The surface covered by this nanobody lay on the beta subunit of bacterial glycine–tRNA ligase, and consisted of two helical stretches and an adjoining loop. It was rich in acidic side chains, interspersed with small nonpolar groups, leucines and a lysine.

Target sequence: MAKHLSSDPFALRRASLGVLRIIVENGYNLDLVDLIREAKVQFGTKLTNENVEQDVIDFMLGRFRAWYQDEGFSVDIIQAVLARRPTKPADFDQRVKAVSHFRGLDAAESLAAANKRVGNILAKFDGELASEIDLALLQEDAEKVLAESVEVLTEALEPAFETGNYQQALSKLAELREPVDAFFDNVMVMADDEALKKNRLTLLNNLRNLFLEIADISLLQK

Starting nanobody sequence: EVQLVESGGGVVQPGGSLRLSCAASGSTISKYITAWYRQAPGKQRELVALIFRSGGTSSADSVKGRFTISRVNAKDTVYLQMNSLRPEDTALYYCYMIRLRRSKLYGYWGQGTLVTVSS

Structure prediction before any mutation:
């Protein structure tokens, strides 16, 4: 006897939201990827969809958007976090709350615009960048100041990233406003010297990556 | 009012050593990124070594392994230890300090100290 168990899309959405609420509200440090992989093992050869992990994750991320919109978070905040595709529900919650708080800081508008500008500059560059800047290639004063600020924060924020203390991390990252503004006011990123140009782009990529540990703040509006 | 006074320059034979000092007055050196620059006759001024407020350092490739920048905050003094000196290290050596404050960059130069490496 075949039962019609699968045709109510509202039931699946309600059940998925229930799982996410339990994980978030109890603060469980669970990764959806791990849960899906364990479920795959239990089903064995019954699964015919080779992309089931990606499909289930995408569906669950869609549930986060709907849920947090209903909680009153603006779309741009949710989108900024979803751009990083976080798969731990408790981690997603911490990111959204941290980004909501960051958006209210004086530095947020300037840093969001700077992150968007960096993203556009990097998108036009057709080459490979190093993972670390070469300090010997720092030429301009504003270059040296920004490089120091990025280096210090990279080390100082590692514990906050590891423990999910994103509000503290973003509050410290807000201190980058003045170094970033000085950099763009005084430094020609697209220098004629290829080594200087690549080093400046690496610095900007590392700057952007600090924010991307939490969210794509270039998507924030206002 | 920040003033920088370099000292320790002189004449030395190839392979020799010198230690340059940069003493700051009018402010505490720990608030600044500090660099040593040099300018040989007929050449552009070039960065030699850099020390961050955090203590991280770098040196230009031409002097890497031979020159070491250091700082003693209690003395408000930055040093450049120069070992295995070569004739091409002959230059006027400048101390330079950088600070960002209230969205403005401030840079301060010393007057320089001459290093001559010759036989």
């Amino acid at each position: 006897m075949a039962k019609h168990l699968s045709s109510d899309p509202f039931a699946l959405r309600r059940a998925s939201l229930g799982v996410l609420r339990i994980i978030v509200e109890n603060g469980y440090n669970l990764d959806l990827v791990d849960l899906i992989r364990e479920a795959k093992v239990q089903f064995g050869t019954k699964l015919t969809n080779e992309n089931v992990e990606q499909d289930v994750i995408d569906f669950m991320l869609g549930r986060f958007r709907a849920w947090y919109q209903d909680e009153g978070f603006s779309v741009d905040i949710i989108q900024a976090v979803l751009a990083r595709r976080p798969t731990k529900p408790a981690d997603f919650d911490q990111r959204v709350k941290a980004v909501s708080h960051f958006r209210g800081l004086d530095a947020a508008e300037s840093l969001a615009a700077a992150n968007k500008r960096v993203g556009n500059i990097l998108a036009k560059f057709d080459g490979e960048l190093a993972s670390e800047i070469d300090l010997a290639l720092l030429q301009e004063d504003a270059e040296k100041v920004l490089a120091e600020s990025v280096e210090v924060l990279t080390e100082a924020l590692e514990p906050a990233f590891e423990t999910g203390n994103y509000q503290q991390a973003l509050s410290k990252l807000a201190e980058l406003r003045e170094p970033v503004d000085a950099f763009f006011d005084n430094v020609m990123v697209m220098a004629d010297d290829e080594a200087l140009k690549k080093n400046r782009l690496t610095l900007l990529n590392n700057l952007r990556n600090l924010f991307l540990e939490i969210a794509d703040i270039s998507l924030l509006q206002k | 009012e920040v003033q920088l006074v370099e000292s320790g320059g002189g004449v030395v034979q190839p392979g020799g050593s010198l230690r340059l000092s940069c003493a700051a007055s009018g402010s505490t050196i720990s608030k600044y990124i500090t660099a040593w620059y040099r300018q040989a006759p007929g050449k552009q001024r070039e960065l030699v070594a850099l020390i961050f407020r955090s203590g991280g350092t770098s040196s230009a490739d031409s002097v890497k392994g031979r020159f070491t920048i250091s700082r003693v905050n209690a003395k408000d003094t930055v040093y450049l230890q120069m070992n295995s000196l070569r004739p091409e290290d002959t230059a006027l050596y400048y101390c330079y300090m950088i600070r960002l404050r209230r969205s403005k960059l401030y840079g301060y130069w010393g007057q320089g100290t001459l290093v001559t490496v010759s036989s």

Residues are numbered sequentially along each chain, without an antibody numbering scheme. All structures and binding changes were computed, reflecting a model's assessment of each interface rather than a measurement. Each mutant was compared with the parent sequence, meaning the best design up to that point. Mutations always refer to the binder.

Consider first Ser58→Glu/Arg101→Glu/Arg102→Lys, which was predicted to hurt binding severely. In CDR2, Ser58 had rested on the target's Leu135, and the glutamate also reached Ala136. In CDR3, Lys102 gained a backbone hydrogen bond to the target's Glu178, which Glu101 only grazed. However, the nanobody shifted, and its Ile33, Phe52 and Ile98 each lost some packing. Adding negative charge against an acidic surface may have been responsible, although no mutation was isolated. The parent was kept.

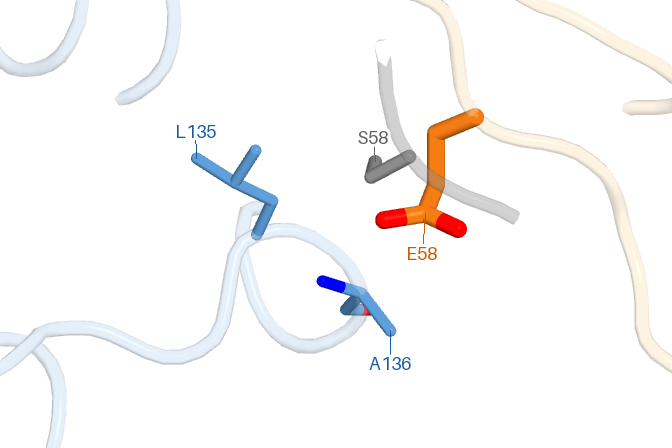
Ser58→Glu beside the target's Leu135 and Ala136, with the old side chain gray, the new one orange and target residues blue. Each close-up shows one of several predicted models, with close polar atoms joined by dashes; the text goes by what most predictions agree on, which may be fewer bonds.

With Ser54→Asn/Tyr96→His/Ile98→Met introduced, the predicted affinity held roughly steady. In CDR3, His96 preserved the tyrosine's hydrogen bond and packing with the target's Asp141, while Met98 lay against the target's Asp141 and Lys144 as isoleucine had. Asn54 in CDR2 lost the serine's backbone hydrogen bond to the target's Glu148, and framework Leu47 gained contact with Lys144. The replacements largely did the same jobs, and were not adopted.

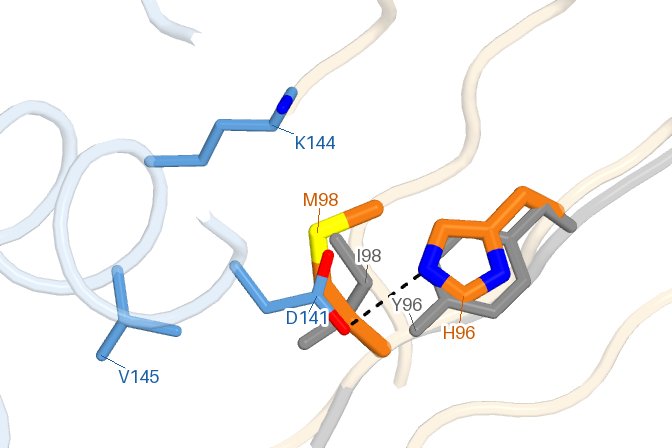
Ile98→Met and Tyr96→His near the target's Asp141, Lys144 and Val145.

Leu105→Asn was expected to weaken binding greatly, and was discarded. This CDR3 leucine had packed against the target's Asp141 and Ala142, whereas the mutant could not be placed reliably on the target. Asparagine is similar in size but polar, so the result suggested a need for nonpolar packing here.

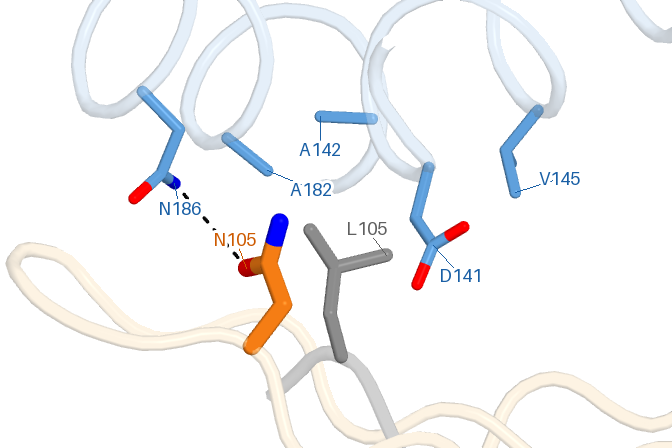
Leu105→Asn with the target's Asp141, Ala142, Val145, Ala182 and Asn186.

Next came Ser103→Asp, also in CDR3, which was predicted to impair binding badly. Ser103 had formed a backbone hydrogen bond with the target's Glu178. The mutant's binding position was too uncertain to interpret, but a carboxylate so close to that glutamate would plausibly be repelled. Serine was retained.

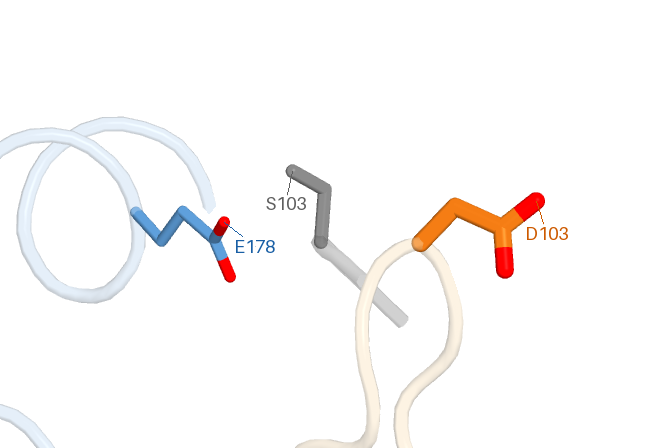
Ser103→Asp, laid onto the parent's pose, beside the target's Glu178.

With Ser58→Gly introduced, the predicted affinity rose. Glycine only brushed the target's Leu135, on which serine had packed, and framework Leu47 now met the target's Ala136. Removing the side chain may have let this face of the nanobody settle differently against the target. The contacts did not fully explain the gain, since the binder's Ser54 lost its backbone bond to Glu148 and its Asp61 approached the like-charged Asp134. This mutant became the parent sequence.

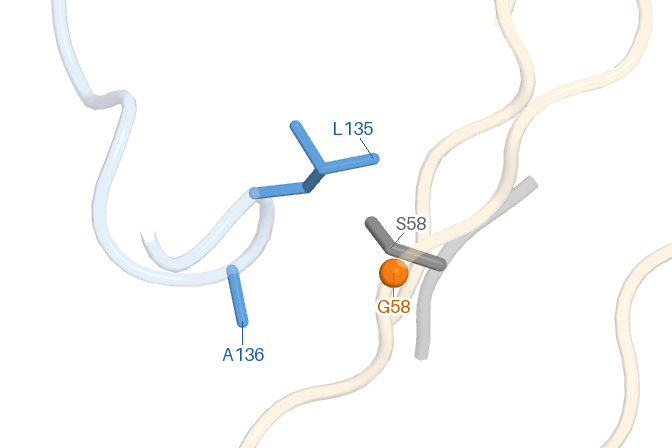
Ser58→Gly beside the target's Leu135 and Ala136.

Ile33→His was expected to weaken binding sharply. From CDR1, Ile33 had packed against the target's Lys144, Val145 and Glu148, and with histidine no dependable bound arrangement emerged. Lysine and glutamate carry hydrocarbon stems beneath their charged tips, and together with valine these probably suited a branched nonpolar side chain better than a polar ring. The mutation was rejected.

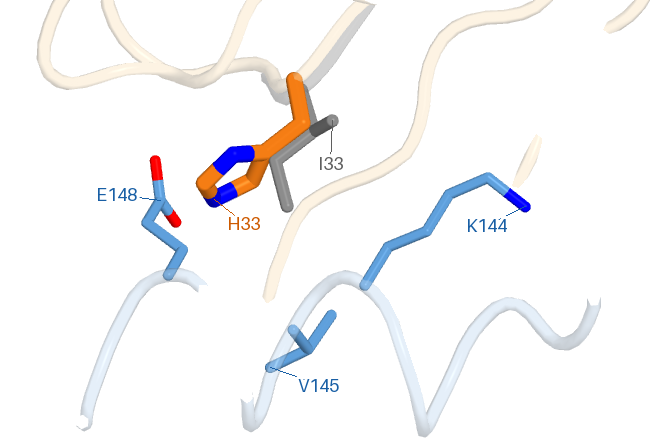
Ile33→His, superimposed on the parent's pose, with the target's Lys144, Val145 and Glu148.

The combination Ser54→Arg/Gly56→Trp/Ser103→Arg was predicted to hurt binding. Arg54 restored a backbone hydrogen bond to the target's Glu148, and Trp56 spread over Glu148, Glu151 and Val152, where glycine had made no lasting contact. Arg103, however, replaced the serine's backbone bond to the target's Glu178 with packing, and came near the target's Arg177. That repulsion may have contributed, as may the loss of contact between the binder's Phe52 and Ala147. The added contacts evidently did not compensate, and the parent stood.

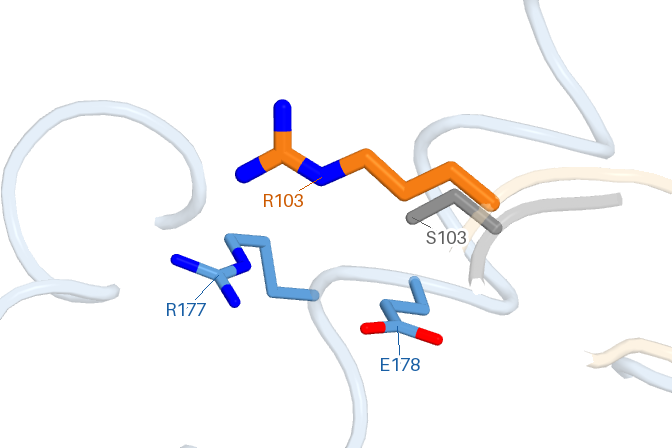
Ser103→Arg near the target's Arg177 and Glu178.

With Ile98→Val introduced, the predicted affinity was essentially unchanged. Valine, shorter by one carbon, still packed on the target's Asp141 but no longer reached Lys144. That contact therefore appeared dispensable, and the parent was left as it was.

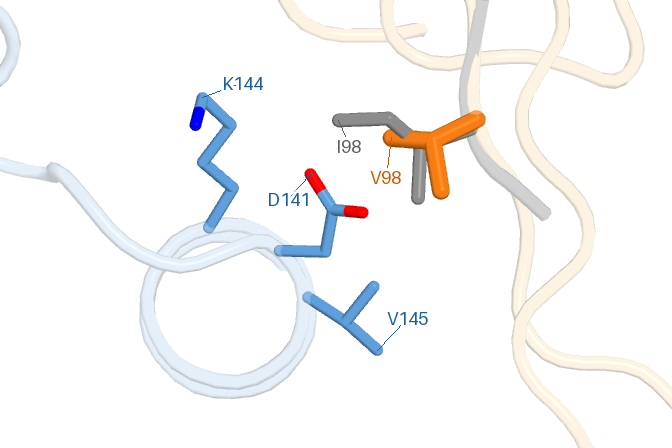
Ile98→Val with the target's Asp141, Lys144 and Val145.

Arg53→Leu was expected to weaken binding. This CDR2 arginine had engaged the target's Glu148 through a backbone hydrogen bond, packing and a salt bridge. Leucine preserved the backbone bond and the packing, so the missing charge pair was the likely cause of the decline. Arginine stayed.

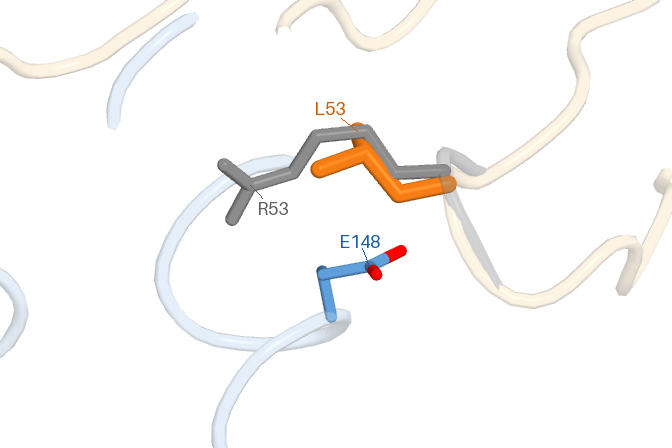
Arg53→Leu beside the target's Glu148.

Now consider Gly56→Lys/Thr57→Ser/Ile98→Val, which was predicted to help binding. Where glycine had offered no steady contact, Lys56 lay against the target's Leu135 and Glu151, providing a hydrocarbon stem for packing and a positive charge near acidic residues. Ser57 skimmed Leu135 as threonine had, and Val98 again packed only on Asp141. Because valine alone had been neutral, the gain probably came from the CDR2 pair, although neither member was tested separately. All three mutations passed into the new parent sequence.

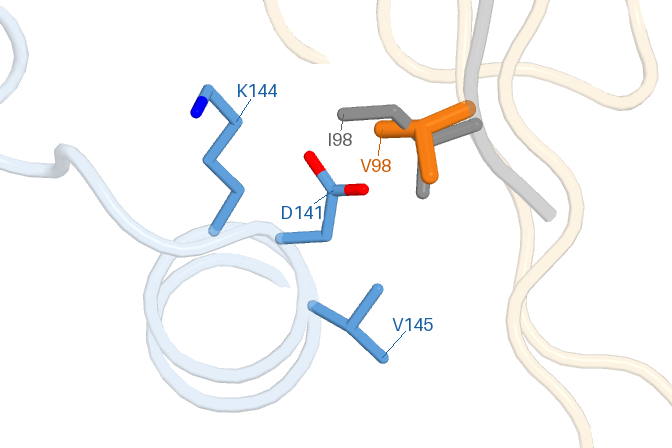
Ile98→Val in this triple mutant, with the target's Asp141, Lys144 and Val145.

With Phe52→Glu introduced, the predicted affinity fell steeply. The CDR2 phenylalanine had spanned the target's Leu135, Leu138, Ala147, Glu148 and Glu151. Glutamate kept its packing only with Leu135 and Glu148, and placed a negative charge near both Glu148 and Glu151. Lost nonpolar contact and repulsion probably acted together, and the mutant was set aside.

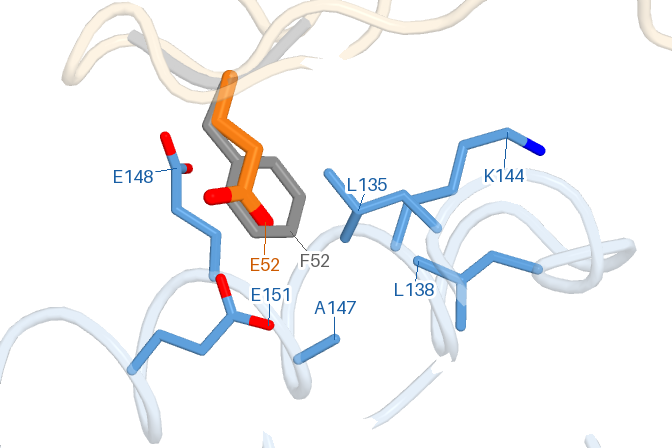
Phe52→Glu among the target's Leu135, Leu138, Lys144, Ala147, Glu148 and Glu151.

Lys31→Arg/Ser57→Ala/Gly107→Ala was expected to leave binding about as it was. Neither lysine nor arginine at CDR1 position 31 made sustained contact. Ala57 grazed the target's Leu135 as serine had, and Ala107 in CDR3 came just within reach of the target's Asp141. Small packing gains and losses appeared at the binder's Leu50, Tyr96 and Val98. These mild substitutions at the margin of the interface were not carried forward.

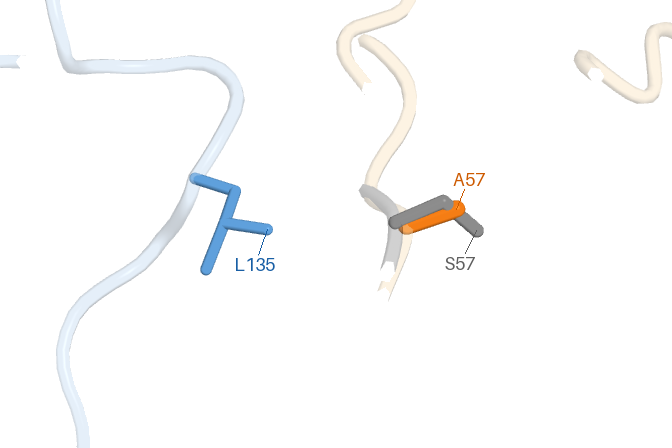
Ser57→Ala beside the target's Leu135.

Turning to Phe52→Trp, the prediction was that it would hurt binding. Tryptophan kept all the phenylalanine's partners and also reached the target's Ile133, while the binder's Leu50 lost contact with Leu138. The larger ring may have fitted less comfortably, but the contacts did not clearly account for the decline, since the preceding mutant had lost the same Leu50 contact without a net penalty. Phenylalanine was retained.

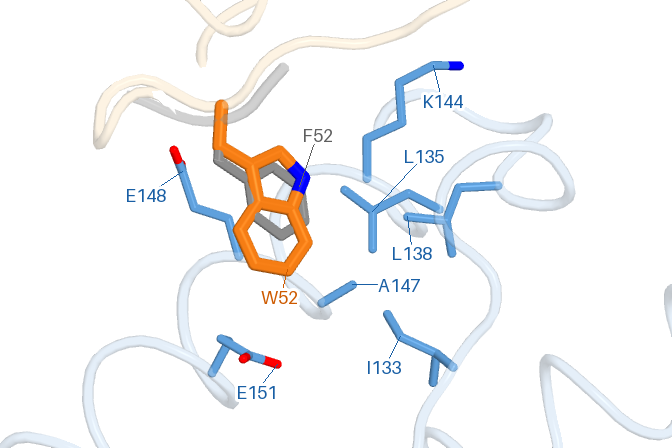
Phe52→Trp with the target's Ile133, Leu135, Leu138, Lys144, Ala147, Glu148 and Glu151.

With Leu50→Lys introduced, the predicted affinity dropped markedly. This CDR2 leucine had packed against the target's Leu135, Leu138 and Lys144. Lysine still met the latter two and hydrogen-bonded to the backbone of Leu135, but the binder's Phe52 lost Ala147 and Glu151, and its Leu47 lost Ala136. A charge lodged among leucines and beside another lysine probably disturbed the surrounding fit. The parent was unchanged.

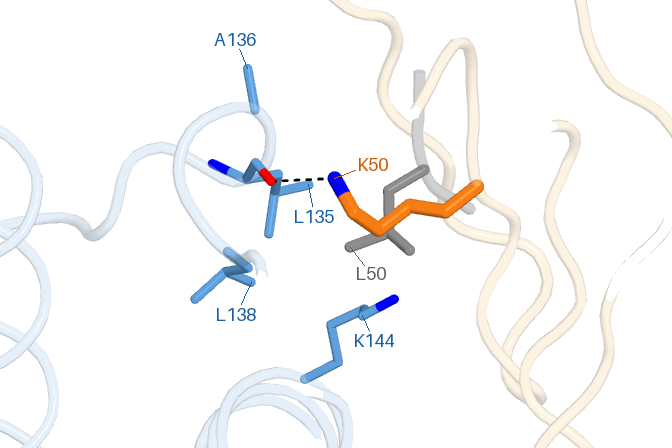
Leu50→Lys with the target's Leu135, Ala136, Leu138 and Lys144.

Ser54→Gly/Gly58→Lys/Leu105→Ser was expected to weaken binding greatly. Gly54 gave up the hydrogen bond that serine made to the target's Glu151 in this parent, and Lys58 put a side chain back against Leu135. Ser105 kept contact with the target's Asp141 but lost Ala142. A new backbone bond from the binder's Arg102 to Glu178 did not offset these changes. Blame could not be divided, although the result agreed with the earlier polar substitution at position 105. The mutant was dropped.

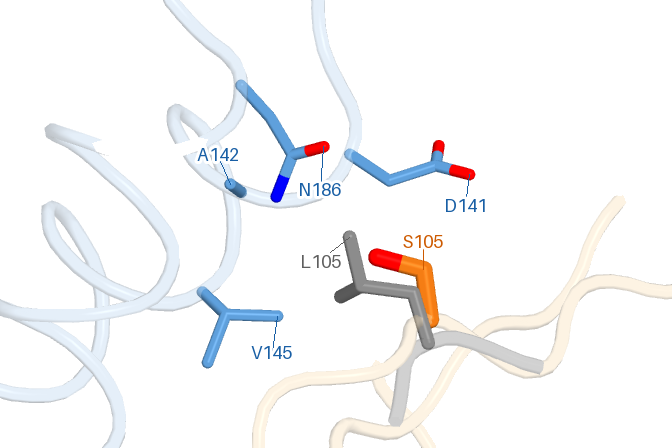
Leu105→Ser with the target's Asp141, Ala142, Val145 and Asn186.

Phe52→Leu/Gly58→Ser/Arg101→Asp was predicted to hurt binding. Leu52 packed on the target's Leu135 and Glu148 but fell short of Leu138, Ala147 and Glu151. Ser58 restored the original packing on Leu135, reversing an earlier favorable mutation, while position 101 had no steady contact as either arginine or aspartate. Reduced coverage, the reversion and the added negative charge could each have contributed, and the parent was kept.

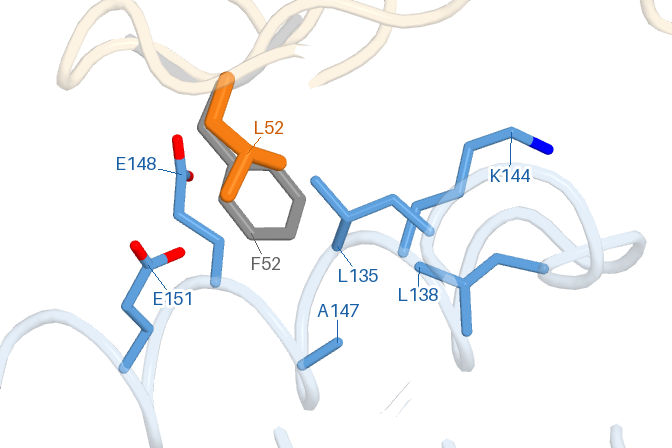
Phe52→Leu with the target's Leu135, Leu138, Lys144, Ala147, Glu148 and Glu151.

The best design overall therefore carried Gly56→Lys/Thr57→Ser/Ser58→Gly/Ile98→Val. Its interface was modelled with confidence, and it was predicted to bind far better than the starting nanobody.

Final nanobody sequence: EVQLVESGGGVVQPGGSLRLSCAASGSTISKYITAWYRQAPGKQRELVALIFRSGKSGSADSVKGRFTISRVNAKDTVYLQMNSLRPEDTALYYCYMVRLRRSKLYGYWGQGTLVTVSS

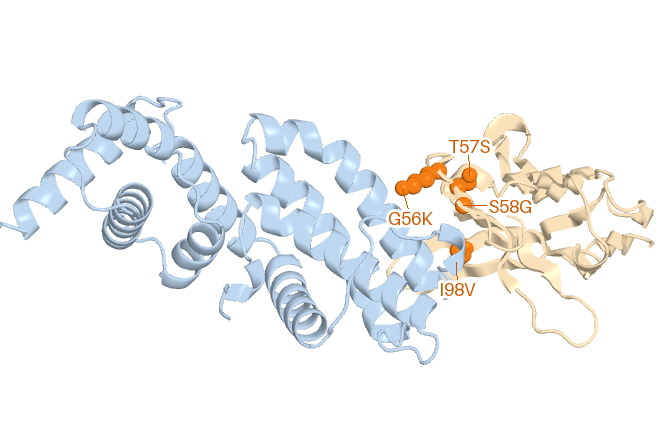
The whole final complex, with the target pale blue, the binder pale orange and the side chains that differ from the start shown as orange spheres.

For this target, the predictions favored a binder with well-fitted nonpolar side chains at the heart of the interface: Ile33 against Lys144, Val145 and Glu148, Leu50 and Phe52 over Leu135 and Leu138, and Leu105 against Asp141 and Ala142. At position 52, phenylalanine was preferred to the larger tryptophan. Around this core, they favored Arg53 paired with the target's Glu148, a small neutral serine at 103, no side chain at 58, and Lys56 together with Ser57. Positions 96 and 98 appeared to tolerate similar replacements that maintained contact with the target's Asp141. The binder's Tyr37, hydrogen-bonded to Lys144, and Leu100, packed on Val145, Glu178, Pro179 and Ala182, also formed part of the interface but were never varied.

The changes to avoid, according to these predictions, were polar or charged residues in the nonpolar core, acidic residues facing the target's Glu148, Glu151 or Glu178, and bulk added merely to extend contact. Positive charge was favored only where the local surroundings suited it, since even this acidic surface presented Lys144 and Arg177.